The starting design is a nanobody set against an amphibian mitochondrial glutaredoxin-2, with residues numbered sequentially along each chain rather than by an antibody scheme.

Target sequence: MWRAVPALGCRYGARRRFGRFRTWRMGGSSSSPSEQLDPAAVKLVEETISDNCVVIFSKTACPFCVMAKNVFNDINVNYTAVELDLQANGRQLQAVLHHMTGAGTVPRVFVNGRCIGGGTDTRKLHQEGKLLPMVRSCVFRSEN

Starting nanobody: EVQLVESGGGLVQAGGSLRLSCVASGIIGGGGRMAWYRQPPGNERDWVATIFYSRKTYADSVKGRFTVSRDNAKNTLYLQMNSLEPEDTATYYCWDKFDNIWGQGTLVTVSS

The predicted pose of the binder on its target:
């Protein structure tokens, strides 16, 4: 079962003592108090992960980011990489990723709009034969 | 295996309110696209509302009256329905895009 994904998955990584989330925020206007995030960065992250099946938030010199990219290359799956160190708003983008997933470290890997974790999480899902089925779920892109 | 279970349906008078819940088992990470649909008696299933992280979208017929929300700690999707009308009578289903699965539905009946 996919729930056996390593403890560094988005749900577990989100709570690793680096910050406190009392609730996972799920898109839209939550009535819960939230950190002030740059709305343009929020919109950009959400649009990118909505519009692209596989998104890797990355930095150019990161070995774990290369690991994640190689996993998708090995299964002949195209991915969208966002190199945070090349973005003028890279810090704001990392803050959004931290708030959304509980971890601002790279890589942050999204498949079909769901965070699947970092580089080692991605490789583990591949080794377990679970990654390609997740990618195939992108067939049903939502217009809304 | 991922399963979705809706609850909170029932009989309510026009103008009233209900909150539907959809508890998801086996979903990890949250933030994926989820939606509410409804099937009026004798009709096809119609889209009601979608949630994706901070983005929420609504069918025109429910805009301003219904609100979708999600509590990841409880793995629960909500639909708050206010100012209910008899035309809102339907079986309401939740749907998860990632696994392409549906719940069993919960019946909402709005009387005049």

In CDR2, Phe52 and Tyr53 rest on the target's Ile49 and Gly113, with Tyr53 also reaching its Met100, while Ser54 hydrogen bonds to its Glu46. In CDR3, Asp96 and Asp99 form salt bridges with target Arg114, Phe98 lies against target Asn112, Arg114 and Met134, and Lys97 hydrogen bonds to that asparagine. Arg33 of CDR1 hydrogen bonds to target Ser50, and framework Trp47 leans on target Asn144. All structures and effects here come from comparing computed models of the interface, not from measurement.

The first mutant changes the nanobody's isoleucine 28 and phenylalanine 98 to aspartate, and predicted affinity decreases sharply. The pose shifts, and position 28 trades a faint contact with target Arg114 for one with Arg11. Asp98 forms a salt bridge with target Arg114 but gives up the ring's packing, which suggests that another charge pair is a poor substitute for nonpolar contact here.

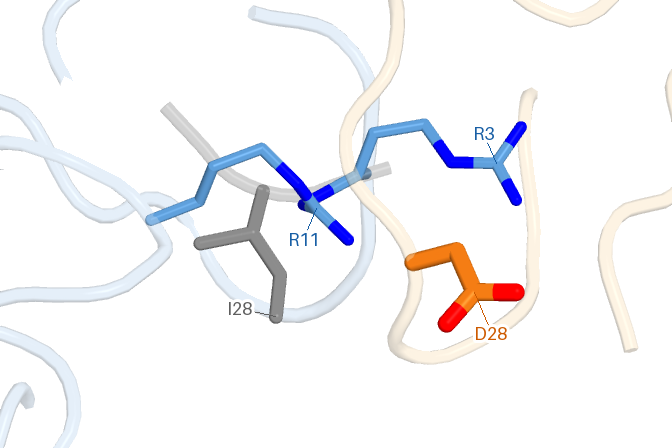
Isoleucine 28 to aspartate near target Arg3 and Arg11, with the old binder laid onto the new pose, the old side chain gray, the new one orange and target residues blue. Throughout, dashed lines are the polar contacts of just the one model drawn; the description keeps to bonds found in a majority of the models.

Glycine 29 to leucine with phenylalanine 98 to tryptophan is predicted to be very damaging, and the nanobody no longer takes a reliable pose. Gly29 has no steady contact to lose, while Phe98 sits among target Asn112, Arg114 and Met134. Tryptophan may be too bulky there, or leucine may restrict the glycine-rich CDR1.

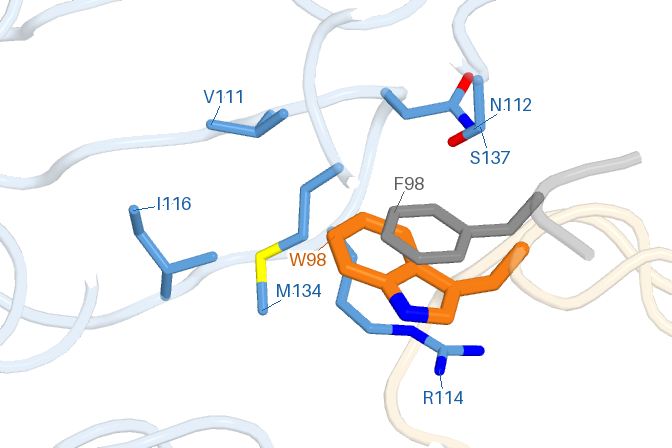
Phenylalanine 98 to tryptophan, with target Asn112, Arg114 and Met134.

Changing phenylalanine 52 to isoleucine and serine 54 to leucine is predicted to impair binding severely. The model cannot place this mutant with confidence. It lacks both the flat ring that covers target Ile49, Ser50 and Gly113 and the hydroxyl that bonds to target Glu46, and either loss could matter.

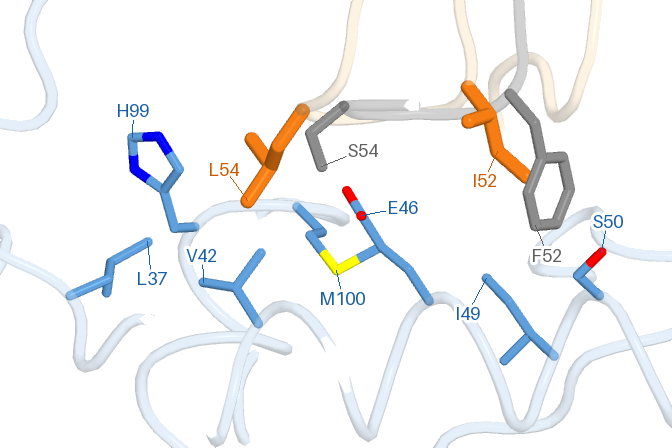
Serine 54 to leucine and phenylalanine 52 to isoleucine, with target Glu46, Ile49 and Ser50.

With glycine 31 to proline and phenylalanine 52 to methionine, the modelled interface deteriorates greatly and the pose becomes uncertain. Gly31 only grazes target Gly113, but proline restricts the backbone and removes its amide hydrogen. Methionine keeps position 52 hydrophobic, though a flexible chain may cover target Ile49 less well than a ring.

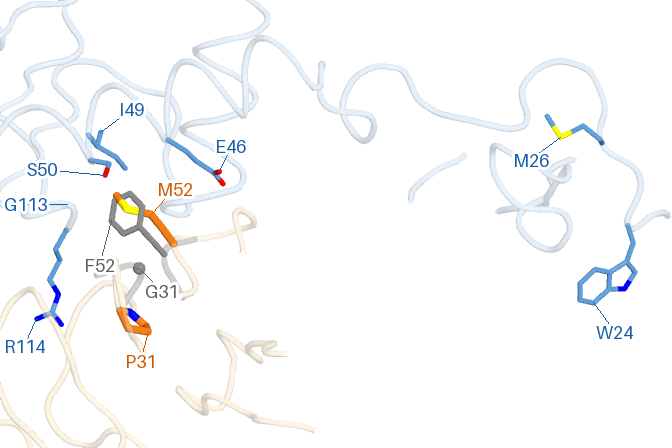
Phenylalanine 52 to methionine and glycine 31 to proline, with target Ile49, Ser50 and Gly113.

Isoleucine 28 to valine plus glycine 32 to arginine is predicted to diminish binding drastically. No dependable pose emerges. The original residues merely brush target Arg114 and Gly113, respectively, so lost contacts explain little, although a long, positive side chain might be unwelcome so close to that arginine.

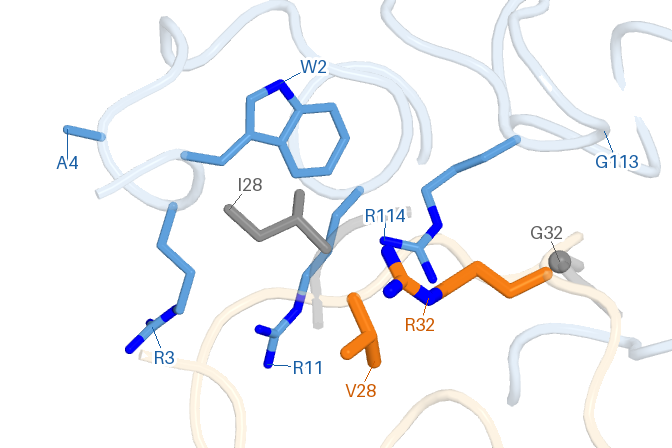
Isoleucine 28 to valine and glycine 32 to arginine, laid onto the earlier pose, with target Gly113 and Arg114.

Predicted affinity also decreases steeply for arginine 33 to serine with arginine 55 to glutamate, a mutant that finds no clear placement. Serine is probably too short to keep Arg33's hydrogen bond to target Ser50. Arg55 lies at the fringe of target Glu46, where a glutamate could be repelled.

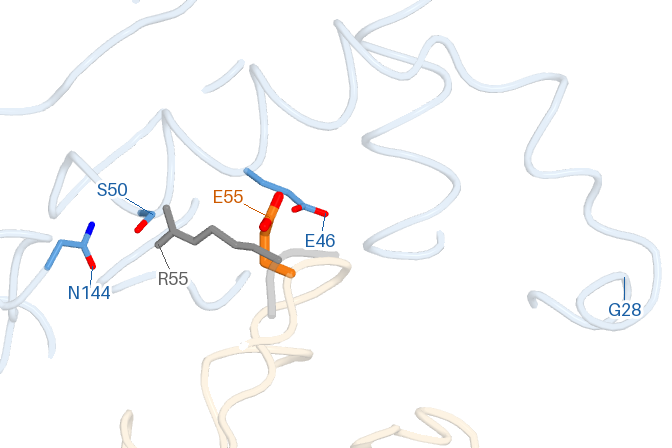
Arginine 55 to glutamate, with target Glu46 and Ser50.

The next mutant carries serine 54 to asparagine and asparagine 100 to tyrosine, and is predicted to impair binding. Asn54 keeps the hydrogen bonds to target Glu46 and adds contact with Val42, while Tyr100 settles against target Phe140, which the asparagine hardly reaches. In the shifted pose, CDR1 also gains contacts with target Cys115, Leu125 and Met134. These gains leave the decline unexplained.

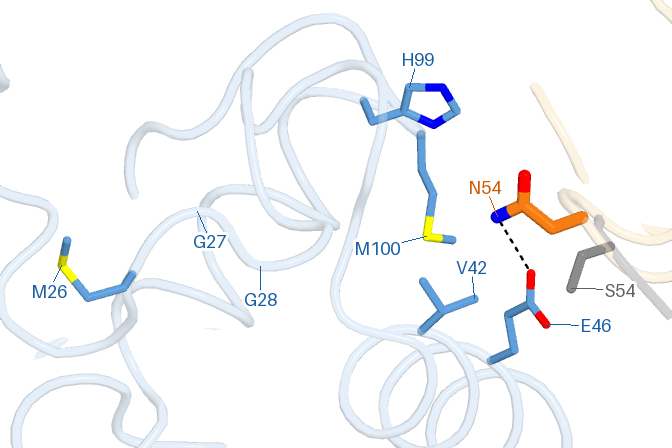
Serine 54 to asparagine, with target Val42, Glu46, His99 and Met100.

Serine 54 to tyrosine with arginine 55 to glycine is predicted to be damaging. Tyr54 spreads over target Val42, Glu46, His99 and Met100 and hydrogen bonds to the latter two. The pose moves, and the backbone at binder positions 53 to 55 now bonds to target Glu46, but the serine's side-chain bond and Tyr53's packing on that glutamate are gone. The small serine may simply let CDR2 sit better.

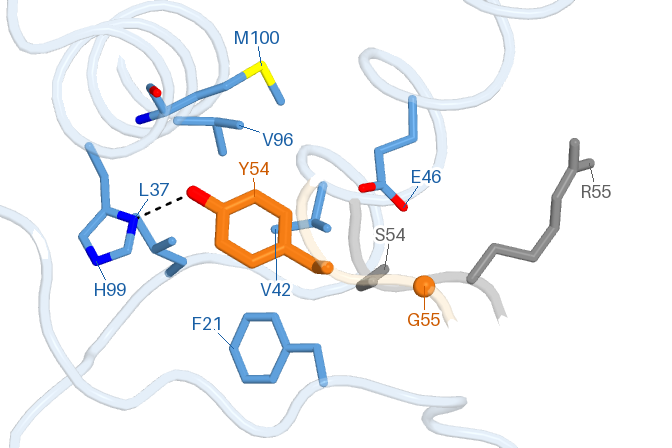
Serine 54 to tyrosine and arginine 55 to glycine, with target Val42, Glu46, His99 and Met100.

Threonine 57 to aspartate with phenylalanine 98 to valine is predicted to boost binding greatly, and this mutant becomes the working design. Position 57 has no steady target contact before or after. Val98 still packs on target Asn112 and Arg114, though not Met134. As the pose shifts, CDR1 engages: Ile27 meets target Arg114, and Ile28 bonds to that arginine through its backbone while resting on target Leu125. A compact nonpolar residue at 98 plausibly makes room for this, but the two mutations are not tested apart.

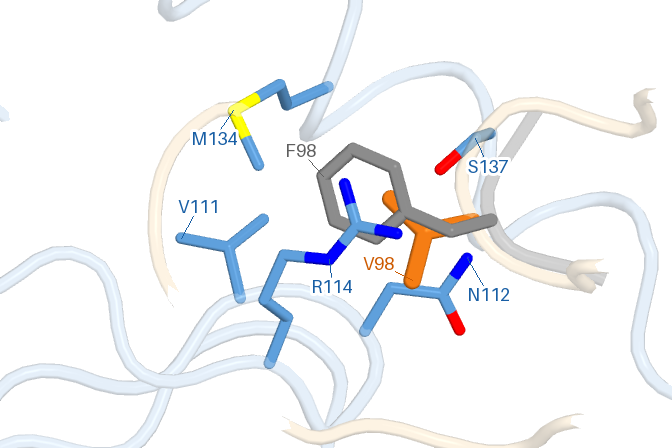
Phenylalanine 98 to valine, with target Asn112, Arg114 and Met134.

On this new background, isoleucine 28 to threonine with tyrosine 53 to aspartate makes the modelled interface deteriorate badly, leaving no trustworthy pose. Threonine offers less hydrocarbon to target Leu125, Lys130 and Met134, which Ile28 now touches. Aspartate removes the ring lying on target Ile49 and Met100, and brings a negative charge toward Glu46.

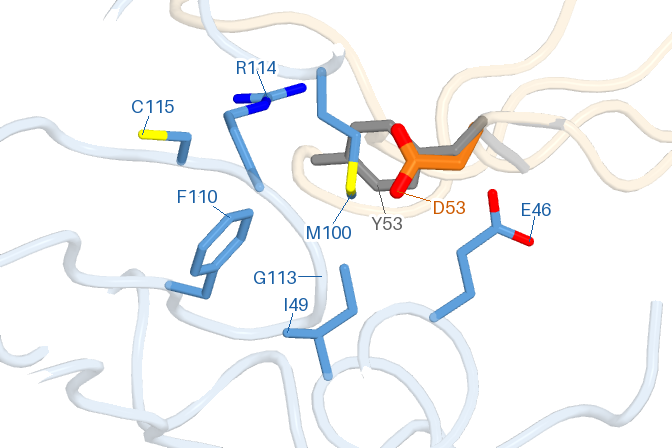
Tyrosine 53 to aspartate, laid onto the earlier pose, with target Glu46, Ile49, Met100 and Gly113.

Predicted affinity increases with isoleucine 28 to glutamate and asparagine 100 to valine, and both mutations join the working design. Glu28 gives up the backbone bond to target Arg114 but keeps the packing on Leu125, Lys130 and Met134. It adds a salt bridge to target Lys130, despite the like charge of Glu128 nearby. Val100 lies on target Ser137 and Phe140, where the asparagine has no lasting contact. In the adjusted pose, the backbone of Gly31 bonds to target Arg114 and Trp95 meets target Ser142. Either mutation, or both, could supply the gain.

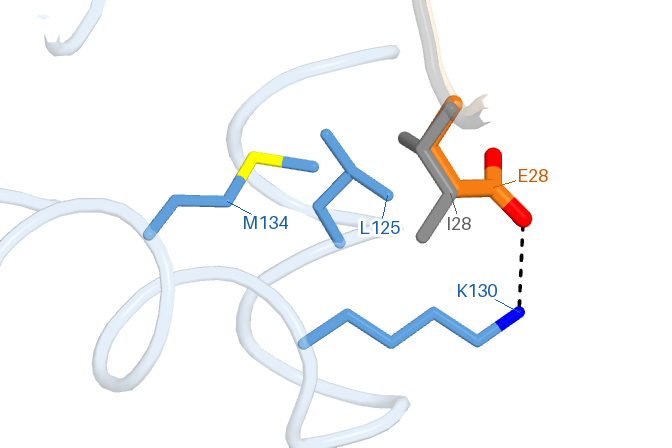
Isoleucine 28 to glutamate, with target Leu125, Lys130 and Met134.

Glycine 31 to tyrosine with aspartate 99 to alanine is predicted to diminish binding strongly. Two links to target Arg114 vanish together, the backbone hydrogen bond from Gly31 and the salt bridge from Asp99, which probably accounts for the decline. Tyr31 only skims target Gly113, Ala99 holds nothing, and Glu28 slips off target Met134.

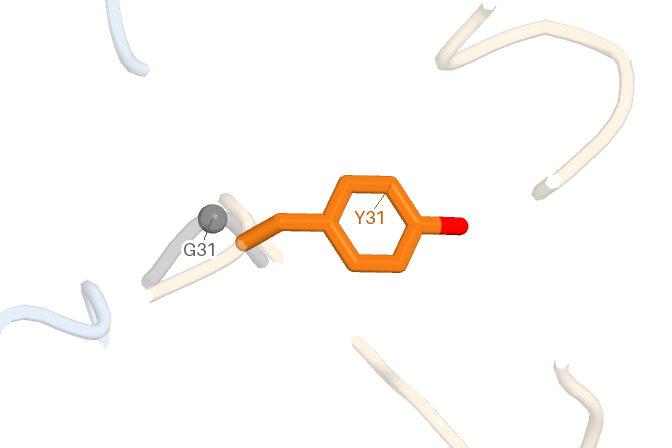
Glycine 31 to tyrosine, with no target residue close enough to be drawn.

Tyrosine 53 to glycine and valine 98 to isoleucine are together predicted to be highly damaging, and the pose is left in doubt. Glycine removes both the packing on target Glu46, Ile49 and Met100 and the hydrogen bond to the backbone of Gly113. Isoleucine adds just one carbon beside target Asn112, Arg114 and Met134, so the missing ring seems the likelier cause, though crowding is possible.

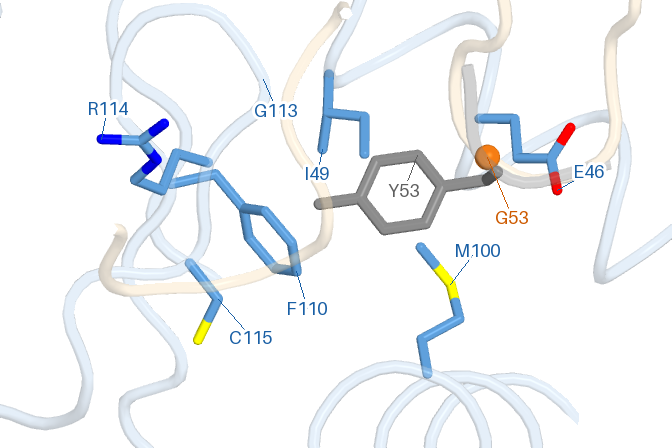
Tyrosine 53 to glycine, laid onto the earlier pose, with target Glu46, Ile49, Met100 and Gly113.

For threonine 50 to proline with tyrosine 53 to valine, predicted affinity decreases markedly and the model settles on no firm pose. Thr50 scarcely contacts target Asn144, but proline could distort the strand leading into CDR2. Valine is nonpolar, yet lacks the tyrosine's reach toward target Met100 and its hydroxyl for Gly113.

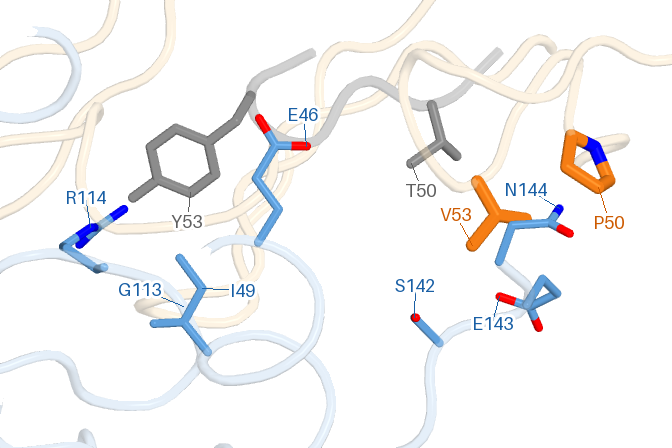
Tyrosine 53 to valine and threonine 50 to proline, laid onto the earlier pose, with target Glu46, Ile49, Gly113 and Asn144.

Glutamate 28 to tyrosine with glycine 31 to proline is predicted to impair binding heavily. Tyr28 packs on target Ile116, Leu125 and Met134 and hydrogen bonds to Asp121, but the salt bridge to Lys130 is lost. Pro31 loses the backbone bond to target Arg114. Gly30 picks up such a bond instead, which apparently does not compensate.

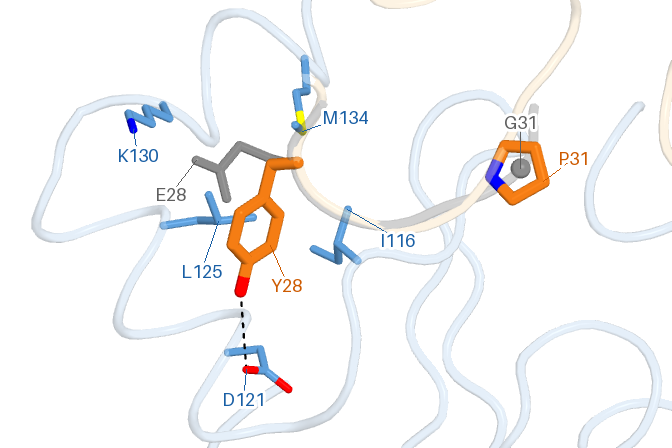
Glutamate 28 to tyrosine and glycine 31 to proline, with target Ile116, Asp121, Leu125, Lys130 and Met134.

The modelled interface deteriorates severely with glycine 30 to asparagine and aspartate 96 to arginine, and no convincing pose remains. Gly30 pairs backbone to backbone with target Cys115, an arrangement a side chain might disturb. Reversing the charge at 96 replaces a salt bridge to target Arg114 with likely repulsion.

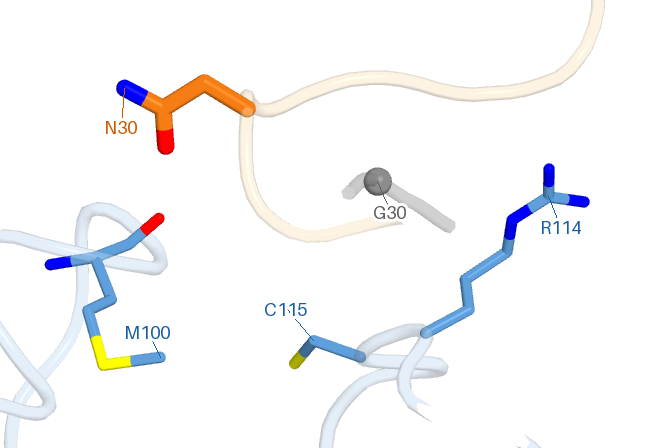
Glycine 30 to asparagine, laid onto the earlier pose, with target Met100, Arg114 and Cys115.

Glycine 29 to glutamine with tyrosine 53 to tryptophan is predicted to diminish binding. Where glycine makes only glancing contact, Gln29 packs on target Cys115 and Ile116 and bonds to the backbones of Cys10 and Ile116. Trp53 keeps the tyrosine's contacts and adds target Phe110 and Cys115. However, Glu28 loses its packing on target Leu125 and Lys130, so the added bulk may pull CDR1 out of place.

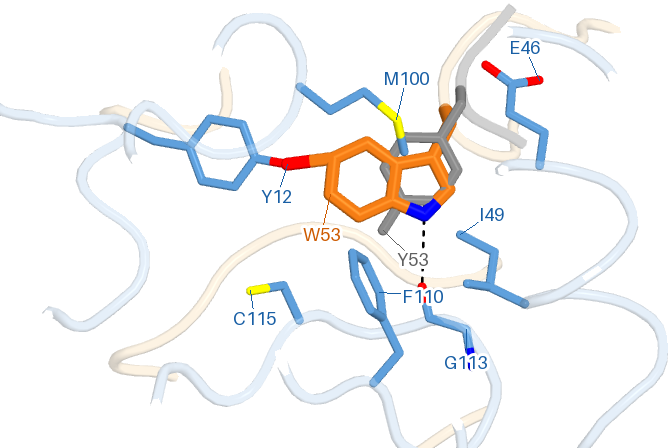
Tyrosine 53 to tryptophan, with target Ile49, Met100, Phe110, Gly113 and Cys115.

Glycine 31 to leucine with phenylalanine 52 to tyrosine is predicted to be severely damaging, and the nanobody's placement becomes unreliable. Leucine may crowd the spot where Gly31's backbone meets target Arg114. Tyrosine keeps the ring at 52, but its hydroxyl may find no room by target Ile49, Ser50 and Gly113.

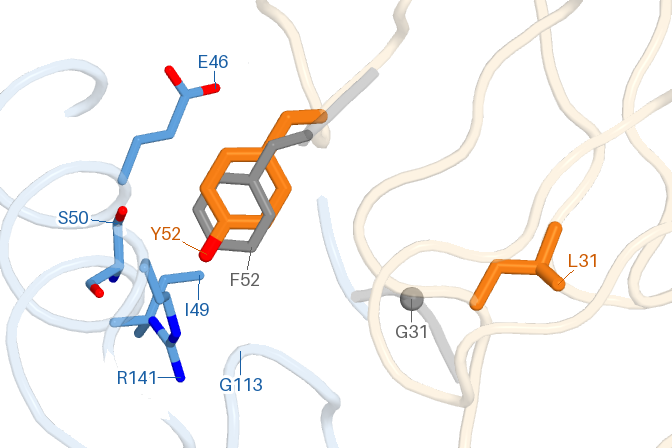
Phenylalanine 52 to tyrosine and glycine 31 to leucine, with target Ile49, Ser50 and Gly113.

The best design overall therefore carries isoleucine 28 to glutamate, threonine 57 to aspartate, phenylalanine 98 to valine and asparagine 100 to valine. Its interface is modelled with confidence, and it is predicted to bind far better than the starting nanobody.

Final nanobody: EVQLVESGGGLVQAGGSLRLSCVASGIEGGGGRMAWYRQPPGNERDWVATIFYSRKDYADSVKGRFTVSRDNAKNTLYLQMNSLEPEDTATYYCWDKVDVIWGQGTLVTVSS

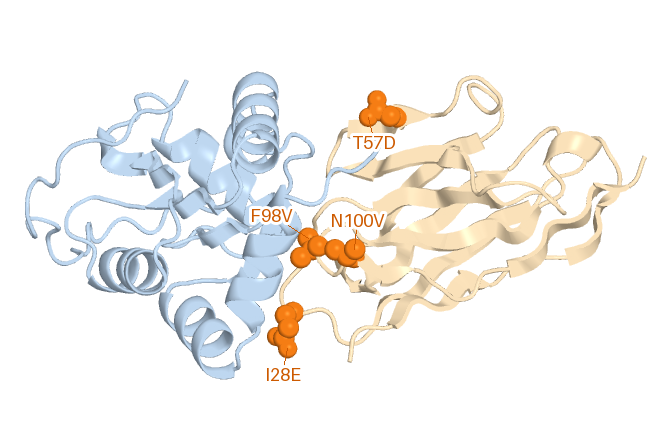
The whole final complex, with the target pale blue, the binder pale orange and the side chains that differ from the start as orange spheres.

Because the mutations come in pairs, preferences at single positions remain inferences. The predictions favor a binder that surrounds target Arg114, with aspartates at 96 and 99, Ile27 alongside, and glycines at 30 to 32 whose backbones bond along the target strand from Gly113 to Cys115. They favor a compact nonpolar valine at 98, and another at 100 against target Ser137 and Phe140. Position 28 appears to suit glutamate, which can lie on target Leu125 and Met134 while pairing with Lys130. Around target Ile49, the favored set is Phe52, Tyr53 with its bond to target Gly113, and a small Ser54 bonding to target Glu46, supported by Arg33 reaching target Ser50.

The same predictions argue against side chains on the CDR1 glycines, replacing either CDR2 ring, and removing or reversing the negative charges beside target Arg114. They also caution against adding bulk merely to touch more of the target, since several mutants gain contacts and still lose predicted affinity.